# Shaping a nanobody against WrbA

An aspartate on a helix, with a tryptophan nearby, marks this site on the multimeric flavodoxin WrbA from Deinococcus. All structures and binding outcomes here were computed, and none was tested experimentally.

Target: MHHVLFLVASARQDGNTEQIARLTAQGLPEGTGTSWVRLRDYPLPPFEDQRHTTDVYPWPEGAAETLLDVTLAASDIAFVAPVYWYSVPTDLKRYLDEWSAWLRVPGLQFKEQMQDKHFWTIANSAGKPEHAQPMLESLRLCAHYFGARVMGELLGNGSKPGDALNDPAVSAAAQRFFRTHLPAAEAREG

Starting nanobody: EVQLVESGGGLVQPGGSLRLSCAASGGTIRHFQAGWFRQAPGKEREFVAAIIAVLGDTAYADSVKGRFTISADNSKNTAYLQMNSLKPEDTAVYYCAKILTPSNIDWGQGTLVTVSS

The predicted pose of the binder on its target:
Amino acid sequence: MHHVLFLVASARQDGNTEQIARLTAQGLPEGTGTSWVRLRDYPLPPFEDQRHTTDVYPWPEGAAETLLDVTLAASDIAFVAPVYWYSVPTDLKRYLDEWSAWLRVPGLQFKEQMQDKHFWTIANSAGKPEHAQPMLESLRLCAHYFGARVMGELLGNGSKPGDALNDPAVSAAAQRFFRTHLPAAEAREG
Amino acid sequence: EVQLVESGGGLVQPGGSLRLSCAASGGTIRHFQAGWFRQAPGKEREFVAAIIAVLGDTAYADSVKGRFTISADNSKNTAYLQMNSLKPEDTAVYYCAKILTPSNIDWGQGTLVTVSS
Repeated sequence: MHHVLFLVASARQDGNTEQIARLTAQGLPEGTGTSWVRLRDYPLPPFEDQRHTTDVYPWPEGAAETLLDVTLAASDIAFVAPVYWYSVPTDLKRYLDEWSAWLRVPGLQFKEQMQDKHFWTIANSAGKPEHAQPMLESLRLCAHYFGARVMGELLGNGSKPGDALNDPAVSAAAQRFFRTHLPAAEAREG
Repeated sequence: EVQLVESGGGLVQPGGSLRLSCAASGGTIRHFQAGWFRQAPGKEREFVAAIIAVLGDTAYADSVKGRFTISADNSKNTAYLQMNSLKPEDTAVYYCAKILTPSNIDWGQGTLVTVSS
């Protein structure tokens, strides 16, 4: 059964991007689990690159441990990110930077555990659609590094809170977003 | 490699309750979606419930919603399925599962639950 981790990086609760994401979740197949993680609620310090000061990274603790655990446990990762200056918001970038540490935790095998996960992006840009493309491409490259699959991308166009869902095309696309791309999978016998 | 050992199956009358346990070893339950599937004779294995243990988020098949509760105890590295208001159609072999993706599931050996008078 799929489990979708929604990583919410928006700077404002109930903003356009999160509203779009909540609507997409209503279209998930029956029995699909969800976790909603607002990255702001799991504060990470600025990333420190310790490759030249230690050979061994410790197992993460606190907020980083929770983020690692839920990242590993989910089959699907949905980035819920408005476009800020053609890029990911700060909180999402801090989360992505931690992947560099997780790659170096002995025994974790983070790259191997991320392989074959499904990546989704739910974004919002008040400007032209091309303004979102650098952010979308950066996330696609992250997926490709791990051998994860980019399953779908949804781009809203709202400026003020609530604007994105007033667009019938965005609302309709959101409601079918996962159903169009997420086939039912059969359980394997062990 | 994570190994899963189910326990708690047995014979129970309709309307009764049973609690299944799934003890994990060789890995931590926090790092995967733990689930329960079941297979009645002559039927395909079907999803029952799943949990993301670190956050406690759950999912249920419609046929068991309101009657079954999945939970996890991270300190015991164990997932539980509390089954209430049991019906004869709940009779099946129940499998604990480590769910990596819908197409990549590691199974326990199963425990039989029989609901009959």

Numbering runs sequentially along each chain, without an antibody scheme. Initially, the binder's CDR1 faced target Asp69 and Trp59, CDR2 lay against that helix and the adjacent strands, and CDR3 reached the target's termini. Each round changed the baseline, the best design so far.

## 1. F32G and Q33L

After F32G and Q33L, predicted affinity was much lower. In CDR1, Phe32 had grazed target Ala73, while Gln33 touched target His3 and hydrogen-bonded to the Met1 backbone. No reliable pose emerged. Leucine cannot make that side-chain bond, and glycine may have loosened the loop.

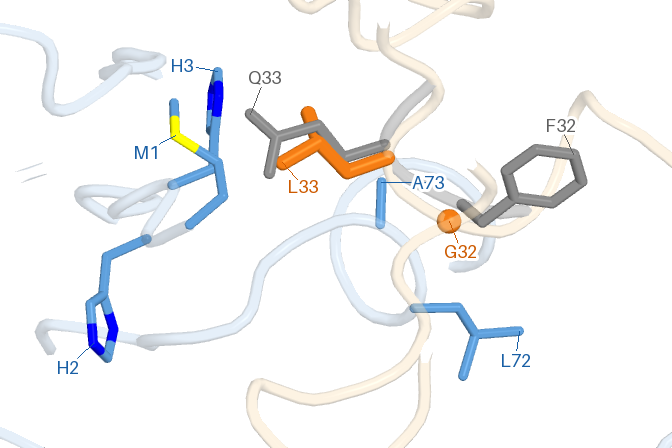
Q33L and F32G near target Met1, His3 and Ala73, with old side chains gray, new ones orange and target residues blue. These views use one predicted model apiece and draw its polar contacts as dashes; a bond that most other predictions lack is treated as absent in the text.

## 2. V54N and I105Y

Adding V54N and I105Y was predicted to weaken binding sharply. CDR2's Val54 had rested against target Thr66, Asp69 and Val70, and CDR3's Ile105 against target Ala187. The variant lacked a dependable placement, perhaps because polar asparagine or bulky tyrosine suited these contacts poorly.

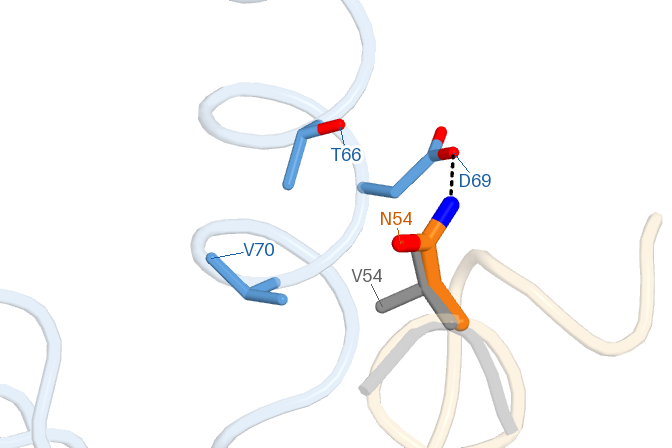
V54N beside target Thr66, Asp69 and Val70.

## 3. R30P, D57N and I99S

The R30P, D57N and I99S variant showed a large predicted affinity loss, with no trustworthy pose. Proline removed CDR1's Arg30 salt bridge to target Asp69, a plausible cost. However, CDR2's Asp57 had hydrogen-bonded to target Ser35, and CDR3's Ile99 had brushed target Met1 and Ala73, so blame remained unassigned.

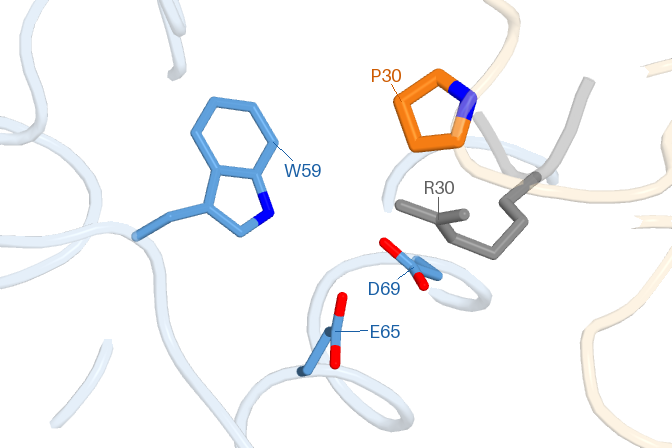
R30P, laid onto the earlier pose, near target Trp59 and Asp69.

## 4. D57L and P102I

As for D57L and P102I, the modelled binder bound far worse and found no convincing position. Leucine could not replace Asp57's hydrogen bond to target Ser35. Removing Pro102, which lay against target Met1 and His2, may also have relaxed CDR3.

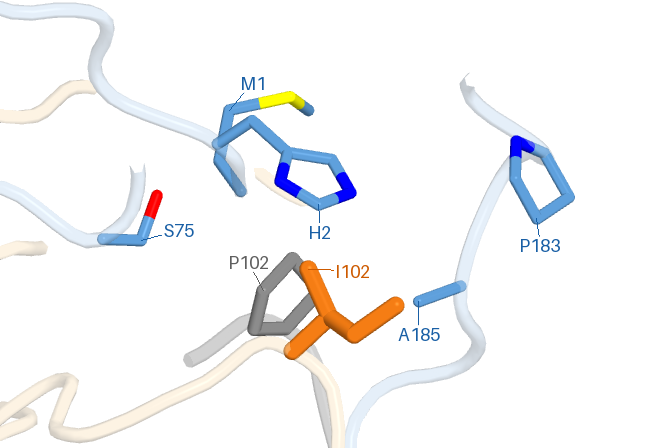
P102I, laid onto the earlier pose, near target Met1 and His2.

## 5. I99V and I105V

After I99V and I105V, computed affinity fell steeply and the pose became uncertain. Each change trimmed one carbon from CDR3, where Ile99 had skimmed target Met1 and Ala73 and Ile105 had met target Ala187. Those modest contacts did not explain so large a drop.

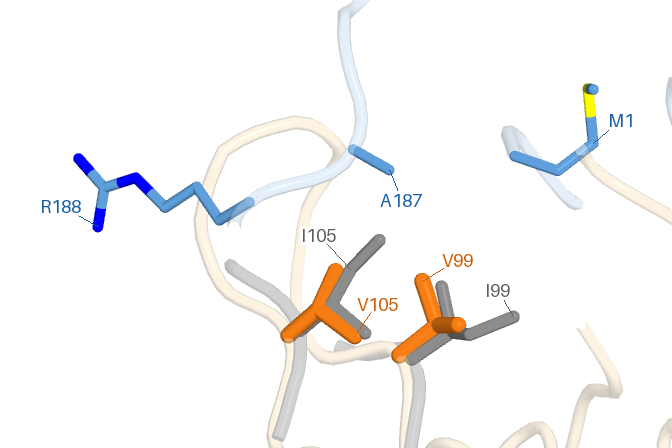
I105V and I99V, laid onto the earlier pose, near target Met1 and Ala187.

## 6. F32Y and L55I

Introducing F32Y and L55I was expected to make binding much weaker. Phe32 had only brushed target Ala73, while CDR2's Leu55 sat against target Val70. An added hydroxyl or relocated branch might have fitted badly, but no reliable pose showed how.

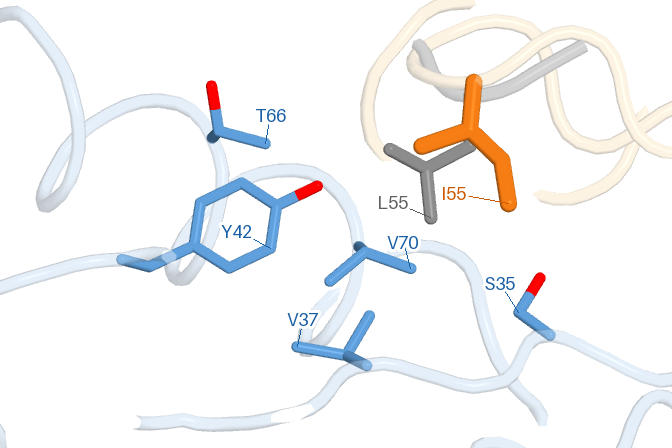
L55I, laid onto the earlier pose, near target Val37, Tyr42 and Val70.

## 7. H31R and I99G

The H31R and I99G variant brought a large predicted affinity gain. CDR1's His31 had touched target Trp59, Asp69 and Leu72, hydrogen-bonding to Asp69. Arginine kept the Trp59 contact and formed a salt bridge with Asp69, an interaction suited to its positive charge.

Gly99 only grazed target Met1, but binder Leu100 now lay against Met1 and made a backbone-to-backbone hydrogen bond with it, while Pro102 left target His2. Glycine may have let CDR3 resettle. Either change could have driven the gain, and both entered the baseline.

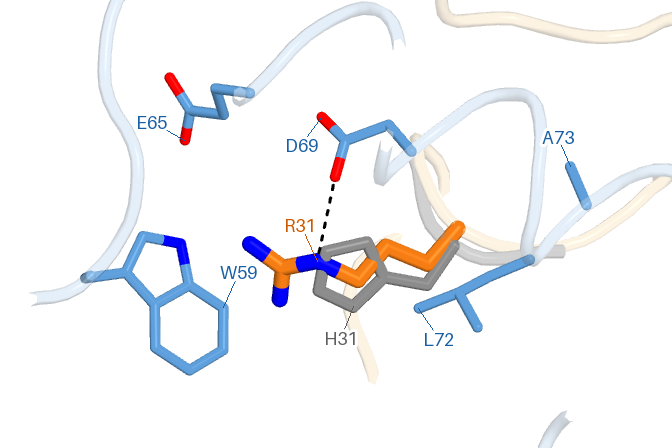
H31R beside target Trp59, Asp69 and Leu72.

## 8. R31A and V54L

With R31A and V54L, the binder was predicted to bind far worse, without a credible pose. Alanine gave up Arg31's salt bridge to target Asp69 and its reach toward Trp59. Leucine may also have crowded the target helix at Thr66, Asp69 and Val70.

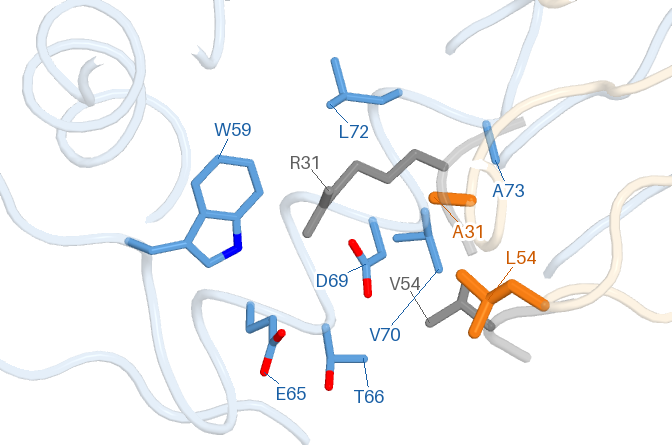
R31A and V54L near target Trp59, Asp69 and Val70.

## 9. R31N, T101N and P102H

After R31N, T101N and P102H, modelled affinity was much lower and no placement was dependable. Neutral, shorter asparagine could not reproduce Arg31's salt bridge to target Asp69. In CDR3, Thr101 had touched target His2 and Pro102 had lacked a steady partner, though either change could have altered the loop.

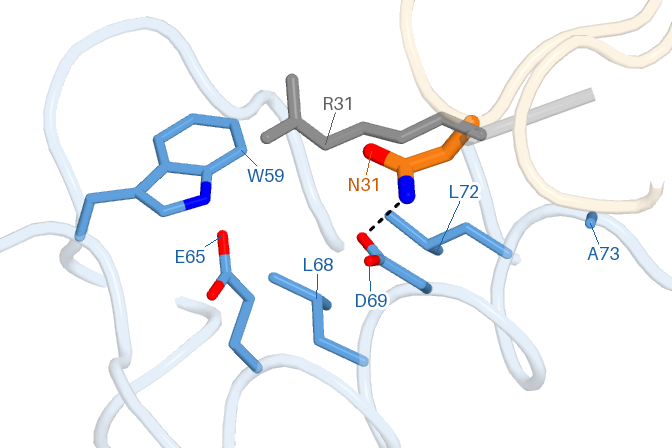
R31N near target Trp59, Asp69 and Leu72.

## 10. R31H, V54A and P102V

Adding R31H, V54A and P102V was predicted to weaken binding greatly, leaving the pose unresolved. Restoring histidine presumably sacrificed the salt bridge to target Asp69, while alanine offered less surface to target Val70. Pro102 had no stable contact to lose.

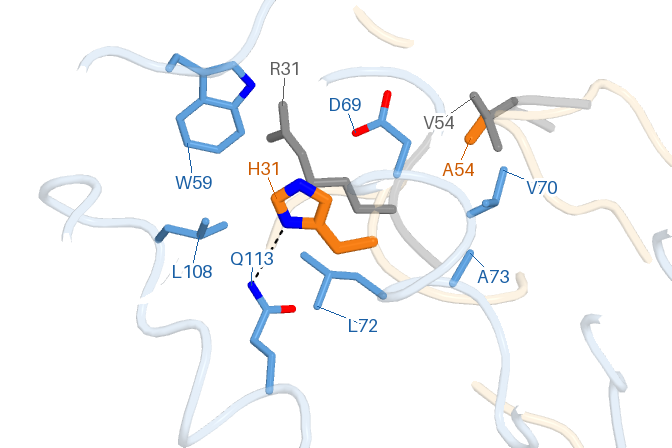
R31H and V54A near target Trp59, Asp69 and Val70.

## 11. V54L, D57N and S103G

The V54L, D57N and S103G variant gave a large computed affinity loss and no reliable pose. Leucine enlarged the side chain facing the target helix, and asparagine removed the charge from Asp57's hydrogen bond to target Ser35. CDR3's Ser103 had no lasting contact. Any of these could have mattered.

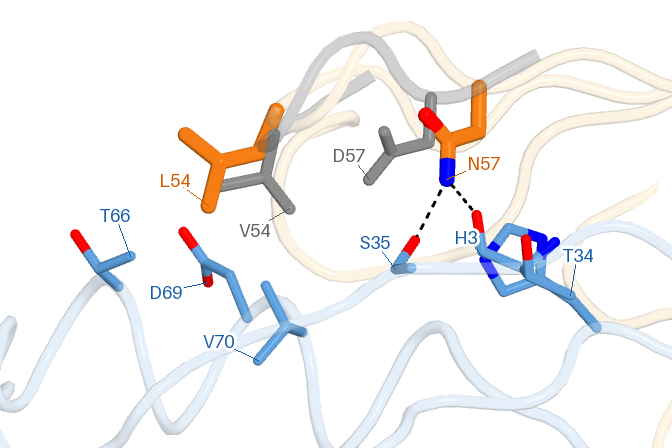
D57N and V54L near target Ser35, Asp69 and Val70.

## 12. L55R and S103G

As for L55R and S103G, predicted binding was much poorer, with no settled placement. Arginine put a charge where Leu55 had covered the hydrophobic target Val70, a likely mismatch. Glycine removed no steady contact but may have made CDR3 too flexible.

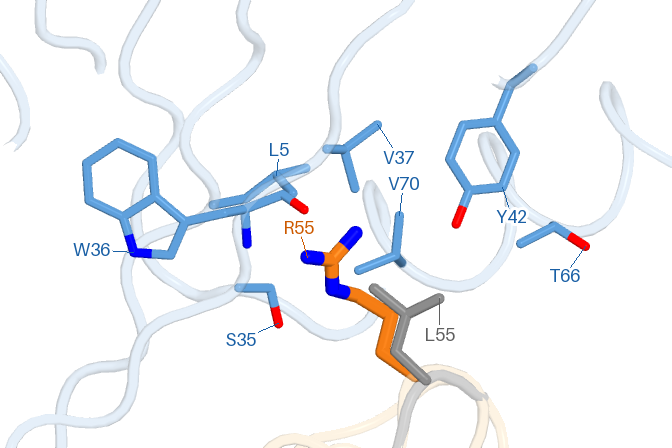
L55R, laid onto the earlier pose, near target Val37, Tyr42 and Val70.

## 13. F32M and L100R

After F32M and L100R, predicted affinity was higher. Met32 grazed target Ala73 as phenylalanine had. Arg100 exchanged leucine's contacts with target Met1 for a backbone hydrogen bond with target Lys117, and binder Thr101 gained contact with target Asp116.

Binder Gln33 and Phe37 now rested against target Met1, although Gln33 lost its hydrogen bond there and Phe47 lost contact. The benefit may have come from CDR3 engaging the target's Asp116–Lys117 loop. Both changes were carried forward.

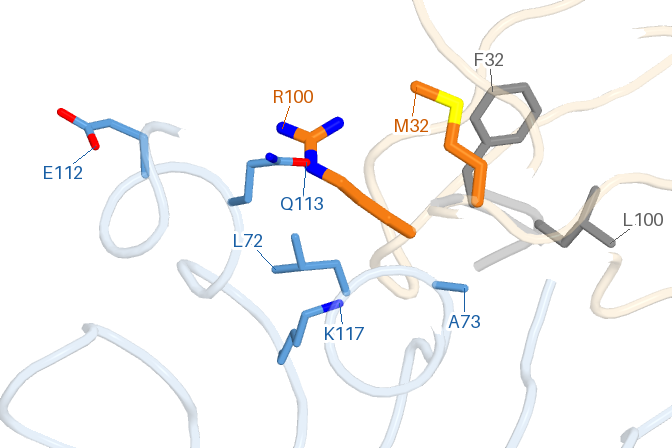
L100R and F32M, with the old binder laid onto the new pose, near target Ala73, Gln113 and Lys117.

## 14. Q33L, I52L and K98R

Adding Q33L, I52L and K98R was expected to tighten binding. Leu33 kept glutamine's contacts with target Met1 and His3. CDR2's Leu52 retained target His3 and Ala73 and also reached Ala74. CDR3's Arg98, like lysine, only skimmed target Met1. Binder Ala50, Ala59 and Thr101 gained contacts with target Met1, Gly31 and Lys117, respectively.

Closer nonpolar packing was a plausible cause. Unlike in round 1, Q33L came without F32G and had no hydrogen bond left to break. All three changes joined the baseline.

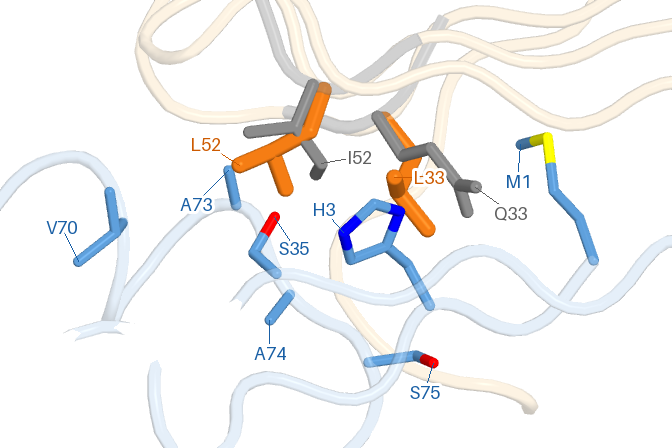
I52L and Q33L near target Met1, His3, Ala73 and Ala74.

## 15. L33H and P102L

The L33H and P102L variant suffered a large predicted affinity loss. His33 kept target Met1 and His3 and added a hydrogen bond to the Ala73 backbone. However, Pro102 had by now nestled against target His2, Ser75 and His118, whereas leucine reached only Met1.

The pose shifted, separating binder Arg31, Phe37 and Phe47 from target Leu72, Met1 and Gly31, respectively. The new bond apparently could not repay the lost packing.

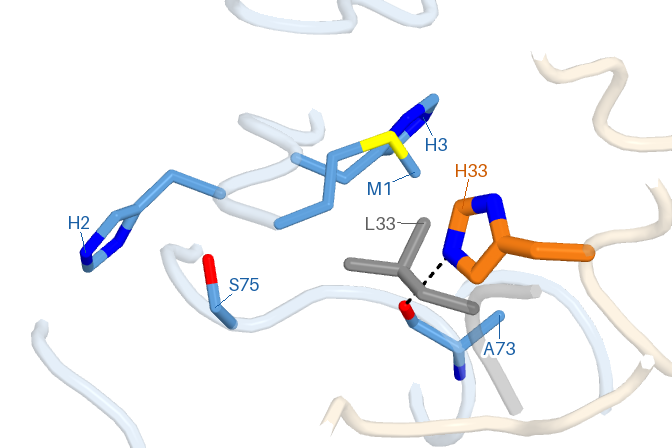
L33H near target Met1, His3 and Ala73.

## 16. L52Q and L55I

With L52Q and L55I, the modelled binder bound far worse. Gln52 kept target His3 and Ala73 but lost Ala74, and binder Ala50 lost target Met1. Ile55 still touched target Val70. A polar amide may have suited the alanine patch poorly, although L55I had also accompanied the loss in round 6.

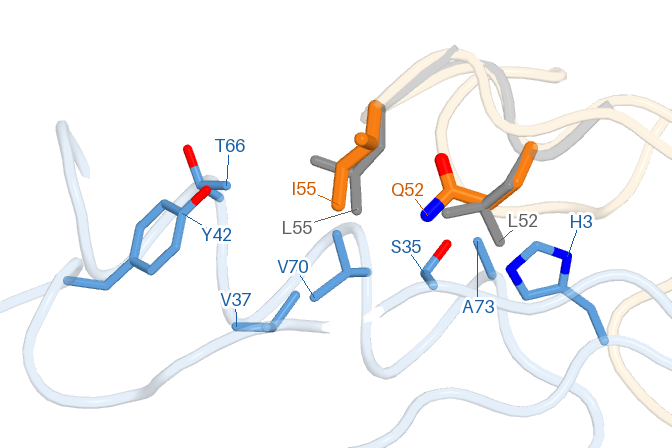
L52Q and L55I near target His3, Val70 and Ala73.

## 17. R31I, A34Y and V54W

After R31I, A34Y and V54W, computed affinity was far lower, with no trustworthy pose. Isoleucine removed Arg31's salt bridge to target Asp69. Large aromatics replaced CDR1's Ala34, which had brushed target Met1, and Val54, which lay against target Asp69 and Val70, possibly causing crowding.

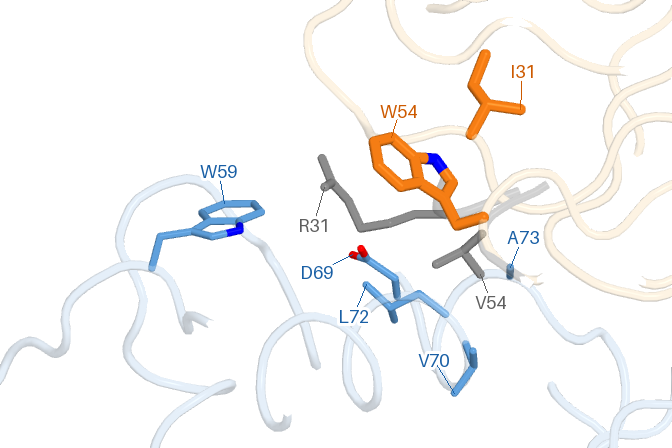
R31I and V54W, laid onto the earlier pose, near target Trp59, Asp69 and Val70.

## What this target wants

The best design came from round 14 and carried H31R, F32M, Q33L, I52L, K98R, I99G and L100R. Its predicted binding was far better than the starting nanobody's, with a confidently modelled interface.

Final nanobody: EVQLVESGGGLVQPGGSLRLSCAASGGTIRRMLAGWFRQAPGKEREFVAAILAVLGDTAYADSVKGRFTISADNSKNTAYLQMNSLKPEDTAVYYCARGRTPSNIDWGQGTLVTVSS

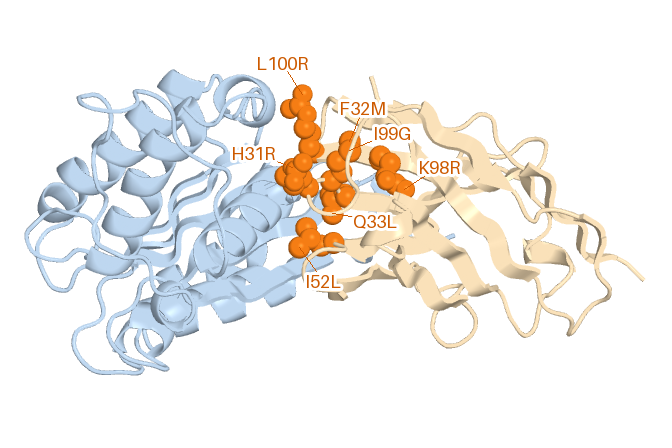
The final complex, with the target pale blue, the binder pale orange and side chains that differ from the start as orange spheres.

Changes always came in groups, so individual preferences remained inferences. The predictions favored arginines at binder positions 30 and 31, both pairing with target Asp69, with Arg31 also lying against target Trp59 and Leu72.

They favored aliphatic side chains beside them: binder Leu33 at target Met1 and His3, Leu52 at His3, Ala73 and Ala74, and Val54 and Leu55 at Val70. Binder Asp57 supplied a hydrogen bond to target Ser35. In CDR3, they favored flexible Gly99, Arg100 and Thr101 against the target's Gln113–Lys117 stretch, and Pro102 against target His2, Ser75 and His118.

The predictions argued against removing either CDR1 arginine, resizing Val54, putting polar residues at binder positions 52, 54 or 55, and replacing Asp57 or Pro102.